# Substitutions in an antibody Fv against a DUF1257 domain-containing protein

The target is a DUF1257 domain-containing protein from Cyanophyceae.

Target sequence: MSHFQTLRSKLTDIELLKTCLRELGITVQTNTEVRGAGCQRIQADVVAVLEGGYDIGWSRNPNGSLDLVADLWGVASKHNIAELMSSINQKYMLNKTLTAIQQPGLQHARVQVMMQS

Starting Fv, with heavy and light chains each numbered sequentially: VH: QVQLVQSGAEVKKPGASVKVSCKASGYTFTDYDLHWVRQAPGQGLEWMGTISPYMGMSNYAQKFQGRVSMTRDTSTSTVYMELSSLRYEDTAVYYCARGDLIYNPGAPPDSDDYKAYWGQGTLVTVSS VL: QSVLTQPASVSGSPGQSITISCTGTSSDVFLLGGVSWYQQHPGKAPKLMIYEDSERPSGVSSRFSGSKSGNTASLTISGLQAEDEADYYCFSLIQLFNYVFGGGTKLTVL

The predicted pose of the binder on its target:
Amino acid sequence: MSHFQTLRSKLTDIELLKTCLRELGITVQTNTEVRGAGCQRIQADVVAVLEGGYDIGWSRNPNGSLDLVADLWGVASKHNIAELMSSINQKYMLNKTLTAIQQPGLQHARVQVMMQS
Amino acid sequence: QVQLVQSGAEVKKPGASVKVSCKASGYTFTDYDLHWVRQAPGQGLEWMGTISPYMGMSNYAQKFQGRVSMTRDTSTSTVYMELSSLRYEDTAVYYCARGDLIYNPGAPPDSDDYKAYWGQGTLVTVSS
Amino acid sequence: QSVLTQPASVSGSPGQSITISCTGTSSDVFLLGGVSWYQQHPGKAPKLMIYEDSERPSGVSSRFSGSKSGNTASLTISGLQAEDEADYYCFSLIQLFNYVFGGGTKLTVL
């Protein structure tokens, strides 16, 4: 039995996710394996490559949402995973808002960054 | 068949500690996280924490930080919950449960991964 | 910080449909994972009725359905029967490894 866990997320834009990860300084790989305990590996569409031998991945669902895939306890043993996930989500939501404001017809909107931890 | 069998009822005085055991059988003990949940008389369910038997790591509800310890013994397939500095309001039935929160997209809908199993409960009474 | 709010009680007549709500107290509830619903009869351990917002475990009647929209999850029971009289709890992940039950709803069948 794999020690990988899968959680559905509200994220839908995989290209935006890659951009957010890179802006946070996280190494990104695509269409590759997520490292788990020992030699355990699982395929994902996007992989955040982390120090310490455990990664976080995301894969598309048929309904368009992204599933988070990782050996979550393994990641937690090496990283502050709550803080890491909060940073990713905050960056994603900020960039999604900024992209929407850049569309024609919305360029007059003032950007107000409402970030909460 | 999957079973979670808990230790028997306890009566404790305020300030003492209690250690409740939960012995798992019928599945691979290290494959699933276990939760501890309590229910005071006439009250709702309260999540206390989760333990990974695989990693031996735990996460606790903020309310119990500093008073609760969850451990496991893989050789006996048993998890333990110890609650210290007991108060009258800690009187409750304490349950261990194998949860339903592991999403496995490759598993069929009737998979064991999507079933919840609960221990029979352990009444802990805090009385002077 | 967030709390799941349920009505304290709901009631219905046999054969009717009822809905029990579960609302997060902040906008960052339900960001990861799905909502589960538990049924509890007096003196018994809870029974899982719905997981991942809307999925039924095998052996659970199709009269039970779940949904989630925005910050509110719902459990709907159609064709209400006397044995449905119980307490119902929503349950969800609020942060990785951090879970919460709703306050519970007592369903009375009149």
């Amino acid at each position: 039995m794999s020690h990988f866990q899968t959680l559905r997320s509200k994220l839908t834009d995989i290209e935006l996710l890659k951009t957010c990860l890179r802006e946070l300084g996280i190494t990104v790989q695509t269409n590759t394996e997520v490292r788990g305990a020992g030699c355990q590996r699982i395929q994902a569409d996007v992989v955040a490559v982390l120090e310490g031998g455990y990664d976080i991945g995301w894969s598309r669902n048929p309904n368009g949402s992204l599933d988070l895939v990782a050996d979550l306890w393994g990641v937690a043993s090496k990283h502050n995973i709550a803080e890491l996930m909060s940073s990713i989500n905050q960056k994603y939501m900020l960039n999604k808002t900024l992209t929407a404001i850049q569309q024609p017809g919305l360029q007059h909107a003032r950007v107000q960054v409402m970030m909460q931890s | 068949q999957v079973q979670l069998v808990q230790s028997g009822a306890e009566v404790k005085k305020p300030g003492a500690s209690v250690k409740v055991s939960c012995k798992a059988s019928g599945y691979t003990f290290t494959d699933y996280d276990l939760h501890w949940v309590r229910q005071a008389p006439g009250q709702g369910l309260e999540w206390m924490g989760t333990i990974s038997p695989y990693m031996g790591m735990s996460n606790y509800a903020q309310k119990f930080q500093g008073r609760v310890s969850m451990t496991r013994d893989t050789s006996t397939s048993t998890v333990y919950m110890e609650l210290s500095s007991l108060r009258y309001e800690d009187t409750a039935v304490y349950y261990c449960a194998r949860g339903d929160l592991i999403y496995n997209p490759g598993a069929p809908p009737d998979s064991d991964d999507y079933k919840a199993y609960w221990g029979q409960g352990t009444l802990v009474t805090v009385s002077s | 910080q967030s709390v799941l709010t349920q009505p304290a009680s709901v009631s219905g007549s046999p054969g009717q449909s009822i809905t029990i709500s579960c609302t997060g107290t902040s906008s960052d509830v339900f960001l990861l994972g799905g909502v589960s619903w538990y049924q509890q009869h007096p003196g018994k351990a809870p029974k899982l009725m719905i997981y991942e917002d809307s999925e039924r475990p095998s052996g659970v009647s199709s009269r039970f359905s779940g949904s989630k929209s925005g910050n509110t999850a719902s459990l709907t029971i159609s064709g209400l029967q006397a044995e449905d009289e119980a307490d119902y709890y929503c349950f969800s992940l609020i942060q990785l490894f951090n879970y919460v039950f709703g306050g519970g709803t007592k369903l009375t069948v009149l």

All structures and changes in binding described here are computed predictions, not measurements.

## 1. Heavy Met57Val + Ser58Tyr + Asp113Phe

Heavy Met57Val + Ser58Tyr + Asp113Phe greatly underperforms the starting design in silico. Heavy Met57 originally lies against target Trp73, Ala76 and Ser77, while heavy Ser58 and Asp113 only graze the target. The shorter valine may fail to cover that helical patch, but the variant cannot be placed reliably, so its contacts are unknown.

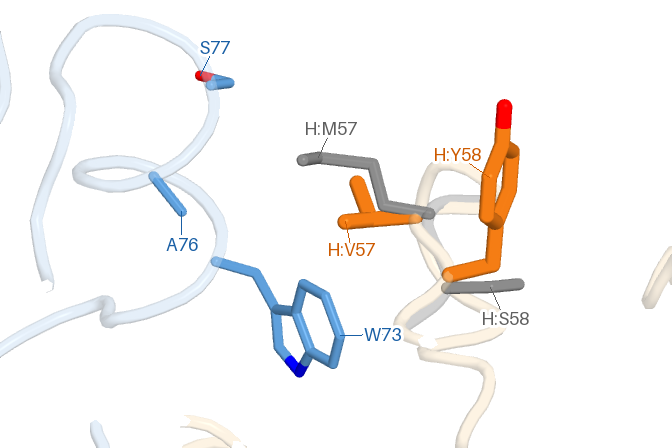
Heavy Met57Val + Ser58Tyr is overlaid on the earlier pose near target Trp73, Ala76 and Ser77, with old side chains gray, new ones orange and target residues blue. The close-ups each come from a single predicted structure, whose polar contacts are dashed; only those that persist from model to model count as bonds in the text.

## 2. Heavy Pro105Lys + light Gly33Pro + Phe97His

Heavy Pro105Lys + light Gly33Pro + Phe97His also underperforms the start by a wide computed margin. Beforehand, heavy Pro105 meets target Thr6, light Gly33 forms a backbone hydrogen bond with target Arg8, and light Phe97 covers target Leu72 and Trp73. No dependable pose emerges afterward. Proline restricts the backbone and lacks an amide hydrogen, which could disturb the Arg8 pairing, though any of the three substitutions may be responsible.

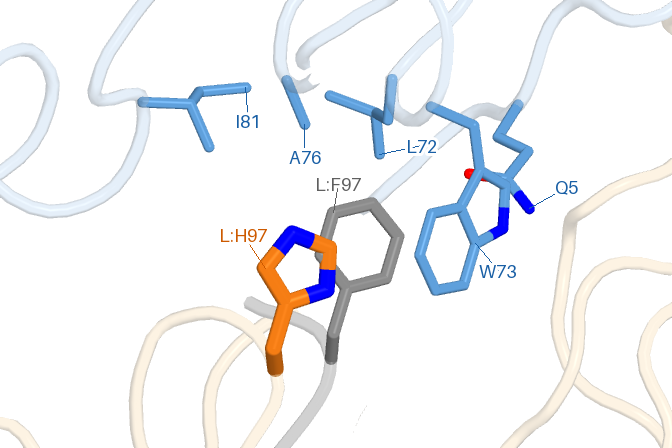
Light Phe97His is overlaid on the earlier pose near target Leu72 and Trp73.

## 3. Heavy Asn104Pro

Heavy Asn104Pro outperforms the start in silico and becomes the incumbent. This CDR-H3 asparagine has no stable target contact, and proline only brushes target Phe4 and Thr6. Nearby, heavy Tyr103 gains a backbone hydrogen bond with target Thr6, and heavy Pro105 moves from Thr6 to target Ile42. Light Leu31 also reaches target Asn89, while heavy Tyr54 leaves target Ala37. Proline probably acts indirectly, shaping the loop to pair with the target strand.

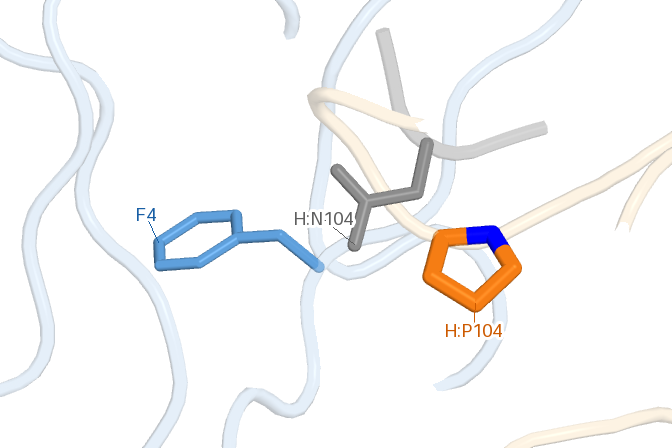
Heavy Asn104Pro is shown beside target Phe4.

## 4. Heavy Met57Ile + light Leu96Met

With heavy Met57Ile + light Leu96Met, the Fv falls far below the incumbent in silico. It adopts a different pose, in which heavy residue 57 exchanges target Trp73, Ala76 and Ser77 for Gln5 and Thr6. Light residue 96 keeps target Leu72 but trades Ile81 for Trp73 and Ala76. Together with variant 1, this suggests that β-branching suits heavy position 57 poorly, although neither variant isolates it.

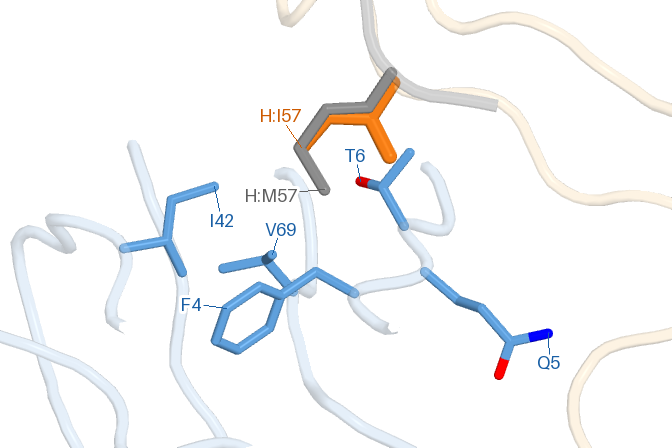
Heavy Met57Ile appears near target Gln5 and Thr6, with the old binder overlaid on the new pose.

## 5. Light Gly34Trp

Light Gly34Trp underperforms the incumbent in silico. The CDR-L1 glycine scarcely reaches target Arg8 and Lys10, whereas tryptophan rests against both and hydrogen-bonds to the Arg8 backbone. Light Glu52 gains a salt bridge to Arg8 as well. However, heavy Asp33 and Met55 lose their packing against target Trp73, even as heavy Asn59 gains some, and heavy Met57 leaves target Ala76. The bulky ring may gain local contact at the heavy chain's expense.

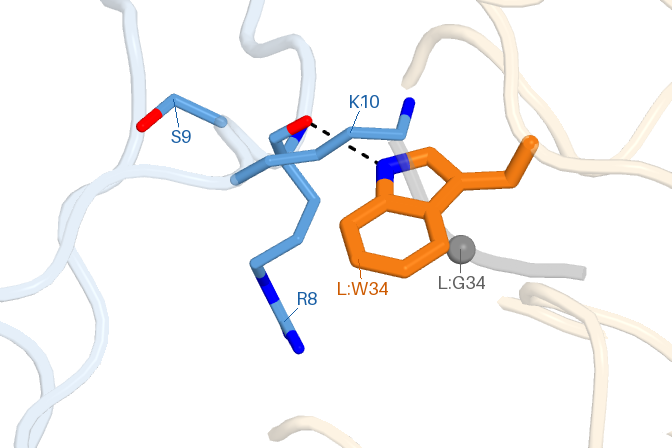
Light Gly34Trp is shown with target Arg8, Ser9 and Lys10.

## 6. Light Leu32Trp + Gln95Trp

In silico, light Leu32Trp + Gln95Trp underperforms the incumbent severely. Light residue 32 leaves target Leu7 for Met85, Ile88 and Asn89, while light residue 95 stays against target Ala82. Losing the Leu7 contact is unlikely to be the whole explanation. Two large rings may be difficult to accommodate, but the contacts do not account for so large a decline.

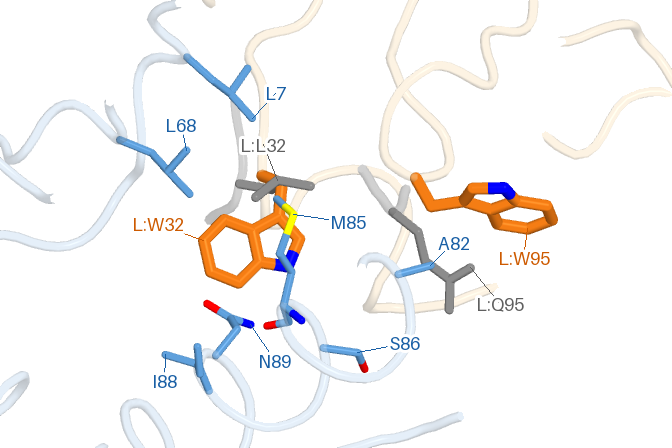
Light Leu32Trp + Gln95Trp is shown among target Leu7, Ala82, Met85, Ile88 and Asn89.

## 7. Heavy Thr30Ser + Ile102Leu + light Leu31His

Heavy Thr30Ser + Ile102Leu + light Leu31His trails the incumbent by a large predicted margin. Heavy residue 30 remains peripheral, but heavy Leu102 only skims target Gln5, where isoleucine sat closely. Light His31 loses leucine's backbone hydrogen bond with target Lys10 and its contacts with Asn89 and Met93. The pose shifts, breaking the hydrogen bonds from heavy Asp33 to target Gln5 and from heavy Tyr103 to target Thr6. A looser hold on the strand is a plausible cause.

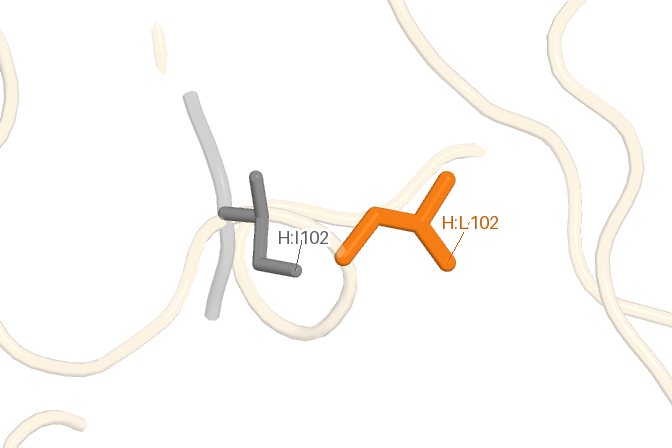
Heavy Ile102Leu is shown with the old binder overlaid on the new pose.

## 8. Light Phe30Gly + Leu96Ile

Light Phe30Gly + Leu96Ile outperforms the incumbent in silico, and both substitutions are carried forward. Light residue 30 stays at the fringe of target Lys10, while light Ile96 keeps target Ile81 and releases Leu72. Light Glu52 switches its salt bridge from target Lys10 to Arg8, light Gly33 gains a backbone hydrogen bond with Arg8, and light Leu31 settles against Lys10. The benefit may lie in this rearrangement, and cannot be assigned to either substitution alone.

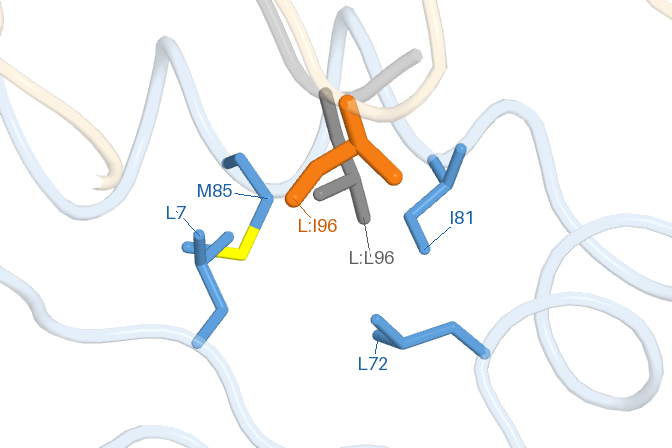
Light Leu96Ile is shown with target Leu7, Leu72, Ile81 and Met85.

## 9. Light Leu32Trp + Phe97Asp

Against the new incumbent, light Leu32Trp + Phe97Asp underperforms sharply in silico. In the incumbent, light Leu32 contacts target Leu7, and light Phe97 lies against target Gln5, Leu72 and Trp73. The variant's placement is too uncertain to define new contacts. Burying a carboxylate against leucine and tryptophan would be expected to carry a steep desolvation cost.

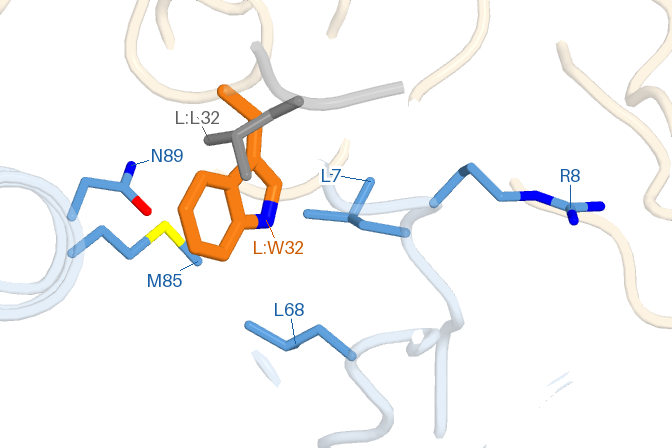
Light Leu32Trp is shown with target Leu7, Arg8, Met85 and Asn89.

## 10. Heavy Ile51Gly + light Phe97Met

Heavy Ile51Gly + light Phe97Met greatly underperforms the incumbent in silico. Light Met97 retains target Leu72 and Trp73 but loses Gln5, and light Gln95 separates from target Ala82. Heavy residue 51 is marginal to Trp73 in both designs. Methionine may be a poor replacement for a flat aromatic ring, or glycine may remove internal support from CDR-H2.

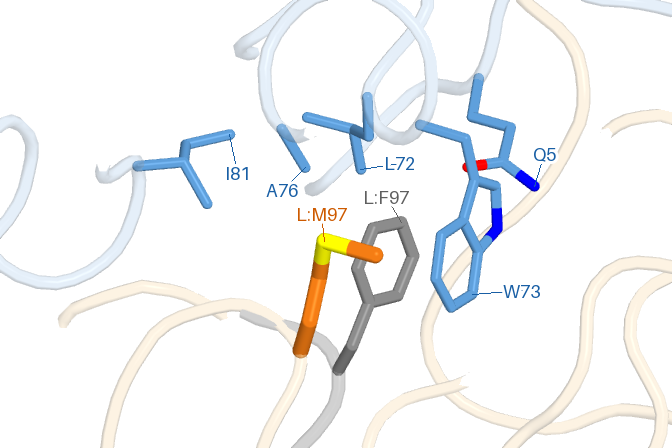
Light Phe97Met is shown beside target Gln5, Leu72 and Trp73.

## 11. Heavy Tyr54Phe + light Leu32Ile + Leu93Val

The combination heavy Tyr54Phe + light Leu32Ile + Leu93Val underperforms the incumbent in silico. Without its hydroxyl, heavy residue 54 loses the hydrogen bond to target His3, although the ring stays there and also meets target Met1. Light Ile32 preserves contact with target Leu7, whereas the shorter light Val93 no longer holds it. Either loss could contribute.

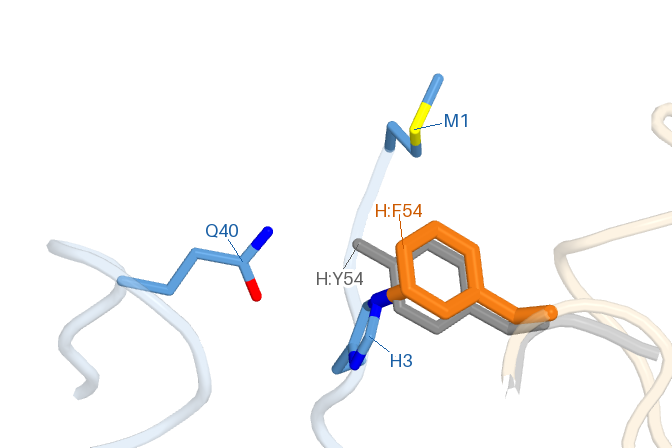
Heavy Tyr54Phe is shown with target Met1, His3 and Gln40.

## 12. Light Leu32Phe + Gly33Phe

Light Leu32Phe + Gly33Phe falls short of the incumbent in silico. Light residue 32 moves from target Leu7 to Lys10, Leu11 and Asn89. Light Phe33 takes over Leu7 but lacks glycine's backbone hydrogen bond with target Arg8. Adjacent rings may force a less favorable arrangement of CDR-L1.

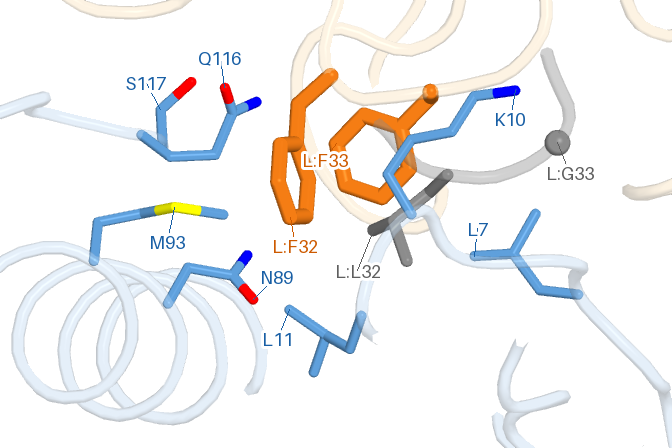
Light Leu32Phe + Gly33Phe appears near target Leu7, Lys10, Leu11 and Asn89, with the old binder overlaid on the new pose.

## 13. Heavy Gly99Leu + light Leu32Lys + Gly34Val

Heavy Gly99Leu + light Leu32Lys + Gly34Val outperforms the incumbent in silico and replaces it. Light Val34 leans on target Arg8, where glycine had no lasting contact. Light Lys32 gives up target Leu7 and only grazes Lys10, while heavy residue 99 has no stable target contact before or after. Heavy Thr50 gains target Trp73, but light Leu31 leaves Lys10 and light Gly33 loses its backbone bond with Arg8. Valine may fill space that tryptophan overfills, though its contribution is not isolated.

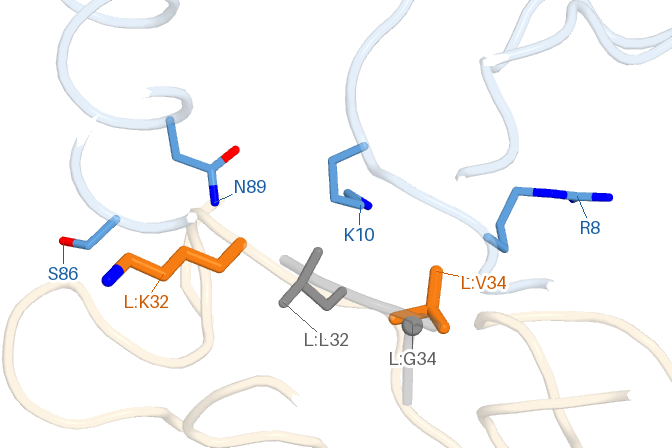
Light Leu32Lys + Gly34Val appears near target Arg8 and Lys10, with the old binder overlaid on the new pose.

## 14. Heavy Asp33Glu + Leu101Asp

Heavy Asp33Glu + Leu101Asp underperforms this incumbent by a wide margin in silico. Heavy Asp33 hydrogen-bonds to target Gln5 and Trp73, but glutamate makes only glancing contact with them. Heavy Asp101 brings charge near target Thr6 and Leu7, which leucine lightly touched. The pose shifts, and heavy Thr50 and Met55 lose Trp73. The extra methylene may spoil the hydrogen-bond geometry, and the new charge may add a penalty.

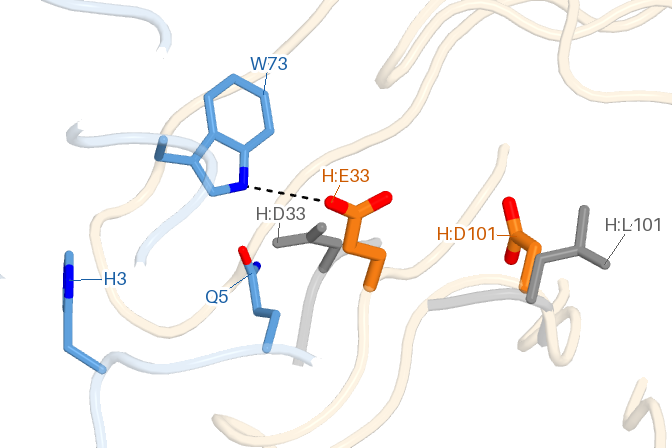
Heavy Asp33Glu + Leu101Asp is shown with target His3, Gln5 and Trp73.

## 15. Heavy Ile102Gln

On its own, heavy Ile102Gln greatly underperforms the incumbent in silico. This CDR-H3 isoleucine spans target Gln5, Leu7 and Leu72, whereas glutamine retains only Gln5. In the shifted pose, light Ile96 reaches both leucines, but light Glu52, Gln95 and Phe97 lose packing against target Arg8, Ala82 and Gln5, respectively. A polar amide appears ill suited to this hydrophobic junction of strand and helix.

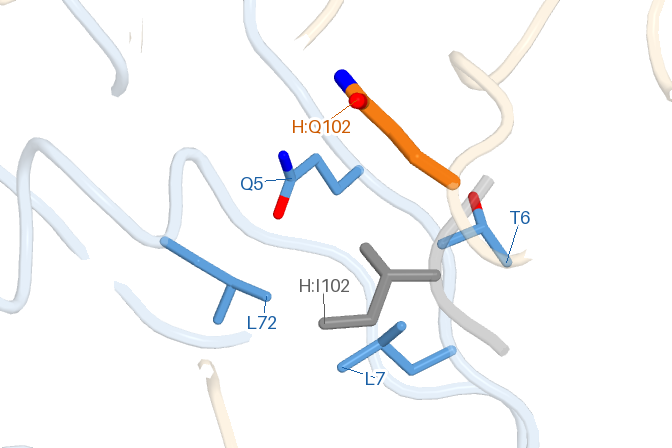
Heavy Ile102Gln is shown with target Gln5, Thr6, Leu7 and Leu72.

## Final design and predicted preferences

The best design is variant 13, which far outperforms the start in silico and has a confidently predicted interface. It carries heavy Gly99Leu + Asn104Pro and light Phe30Gly + Leu32Lys + Gly34Val + Leu96Ile.

Final Fv: VH: QVQLVQSGAEVKKPGASVKVSCKASGYTFTDYDLHWVRQAPGQGLEWMGTISPYMGMSNYAQKFQGRVSMTRDTSTSTVYMELSSLRYEDTAVYYCARLDLIYPPGAPPDSDDYKAYWGQGTLVTVSS VL: QSVLTQPASVSGSPGQSITISCTGTSSDVGLKGVVSWYQQHPGKAPKLMIYEDSERPSGVSSRFSGSKSGNTASLTISGLQAEDEADYYCFSLIQIFNYVFGGGTKLTVL

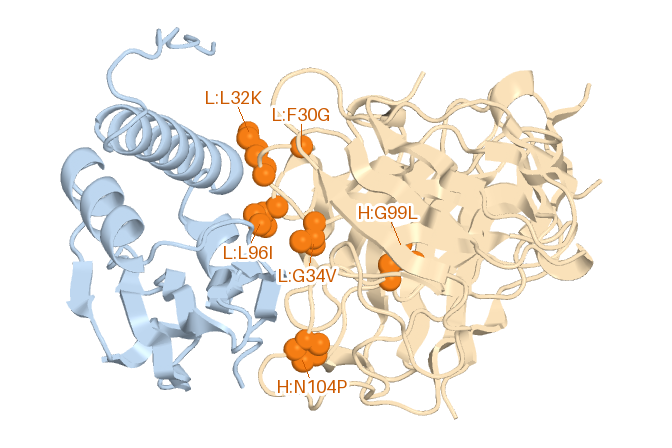
The whole final complex is shown with the target pale blue, the binder pale orange and side chains that differ from the start as orange spheres.

Along the target's first strand, the predictions favor a hydrophobic isoleucine at heavy 102 and a proline at heavy 104, which appears to help heavy Tyr103 pair with target Thr6. Both preferences rest on single substitutions. Farther along, the favored design meets target Arg8 with compact light Val34 and acidic light Glu52, and target Lys10 with light Asp53. Heavy Tyr54 supplies packing and hydrogen bonds at the target's N-terminus.

Around target Trp73, the predictions favor a short hydrogen-bonding acid at heavy 33, a flexible methionine at heavy 57 and a nonpolar aromatic ring at light 97. Light Leu93 and Ile96 add aliphatic contacts with target Leu7 and Ile81, respectively. These preferences are less certain because they come from combined substitutions.

The predictions disfavor large aromatic residues at light 32 to 34, polar replacements at heavy 102 or light 97 and, more tentatively, β-branching at heavy 57. They favor additions that preserve the existing hold on the target strand and Trp73.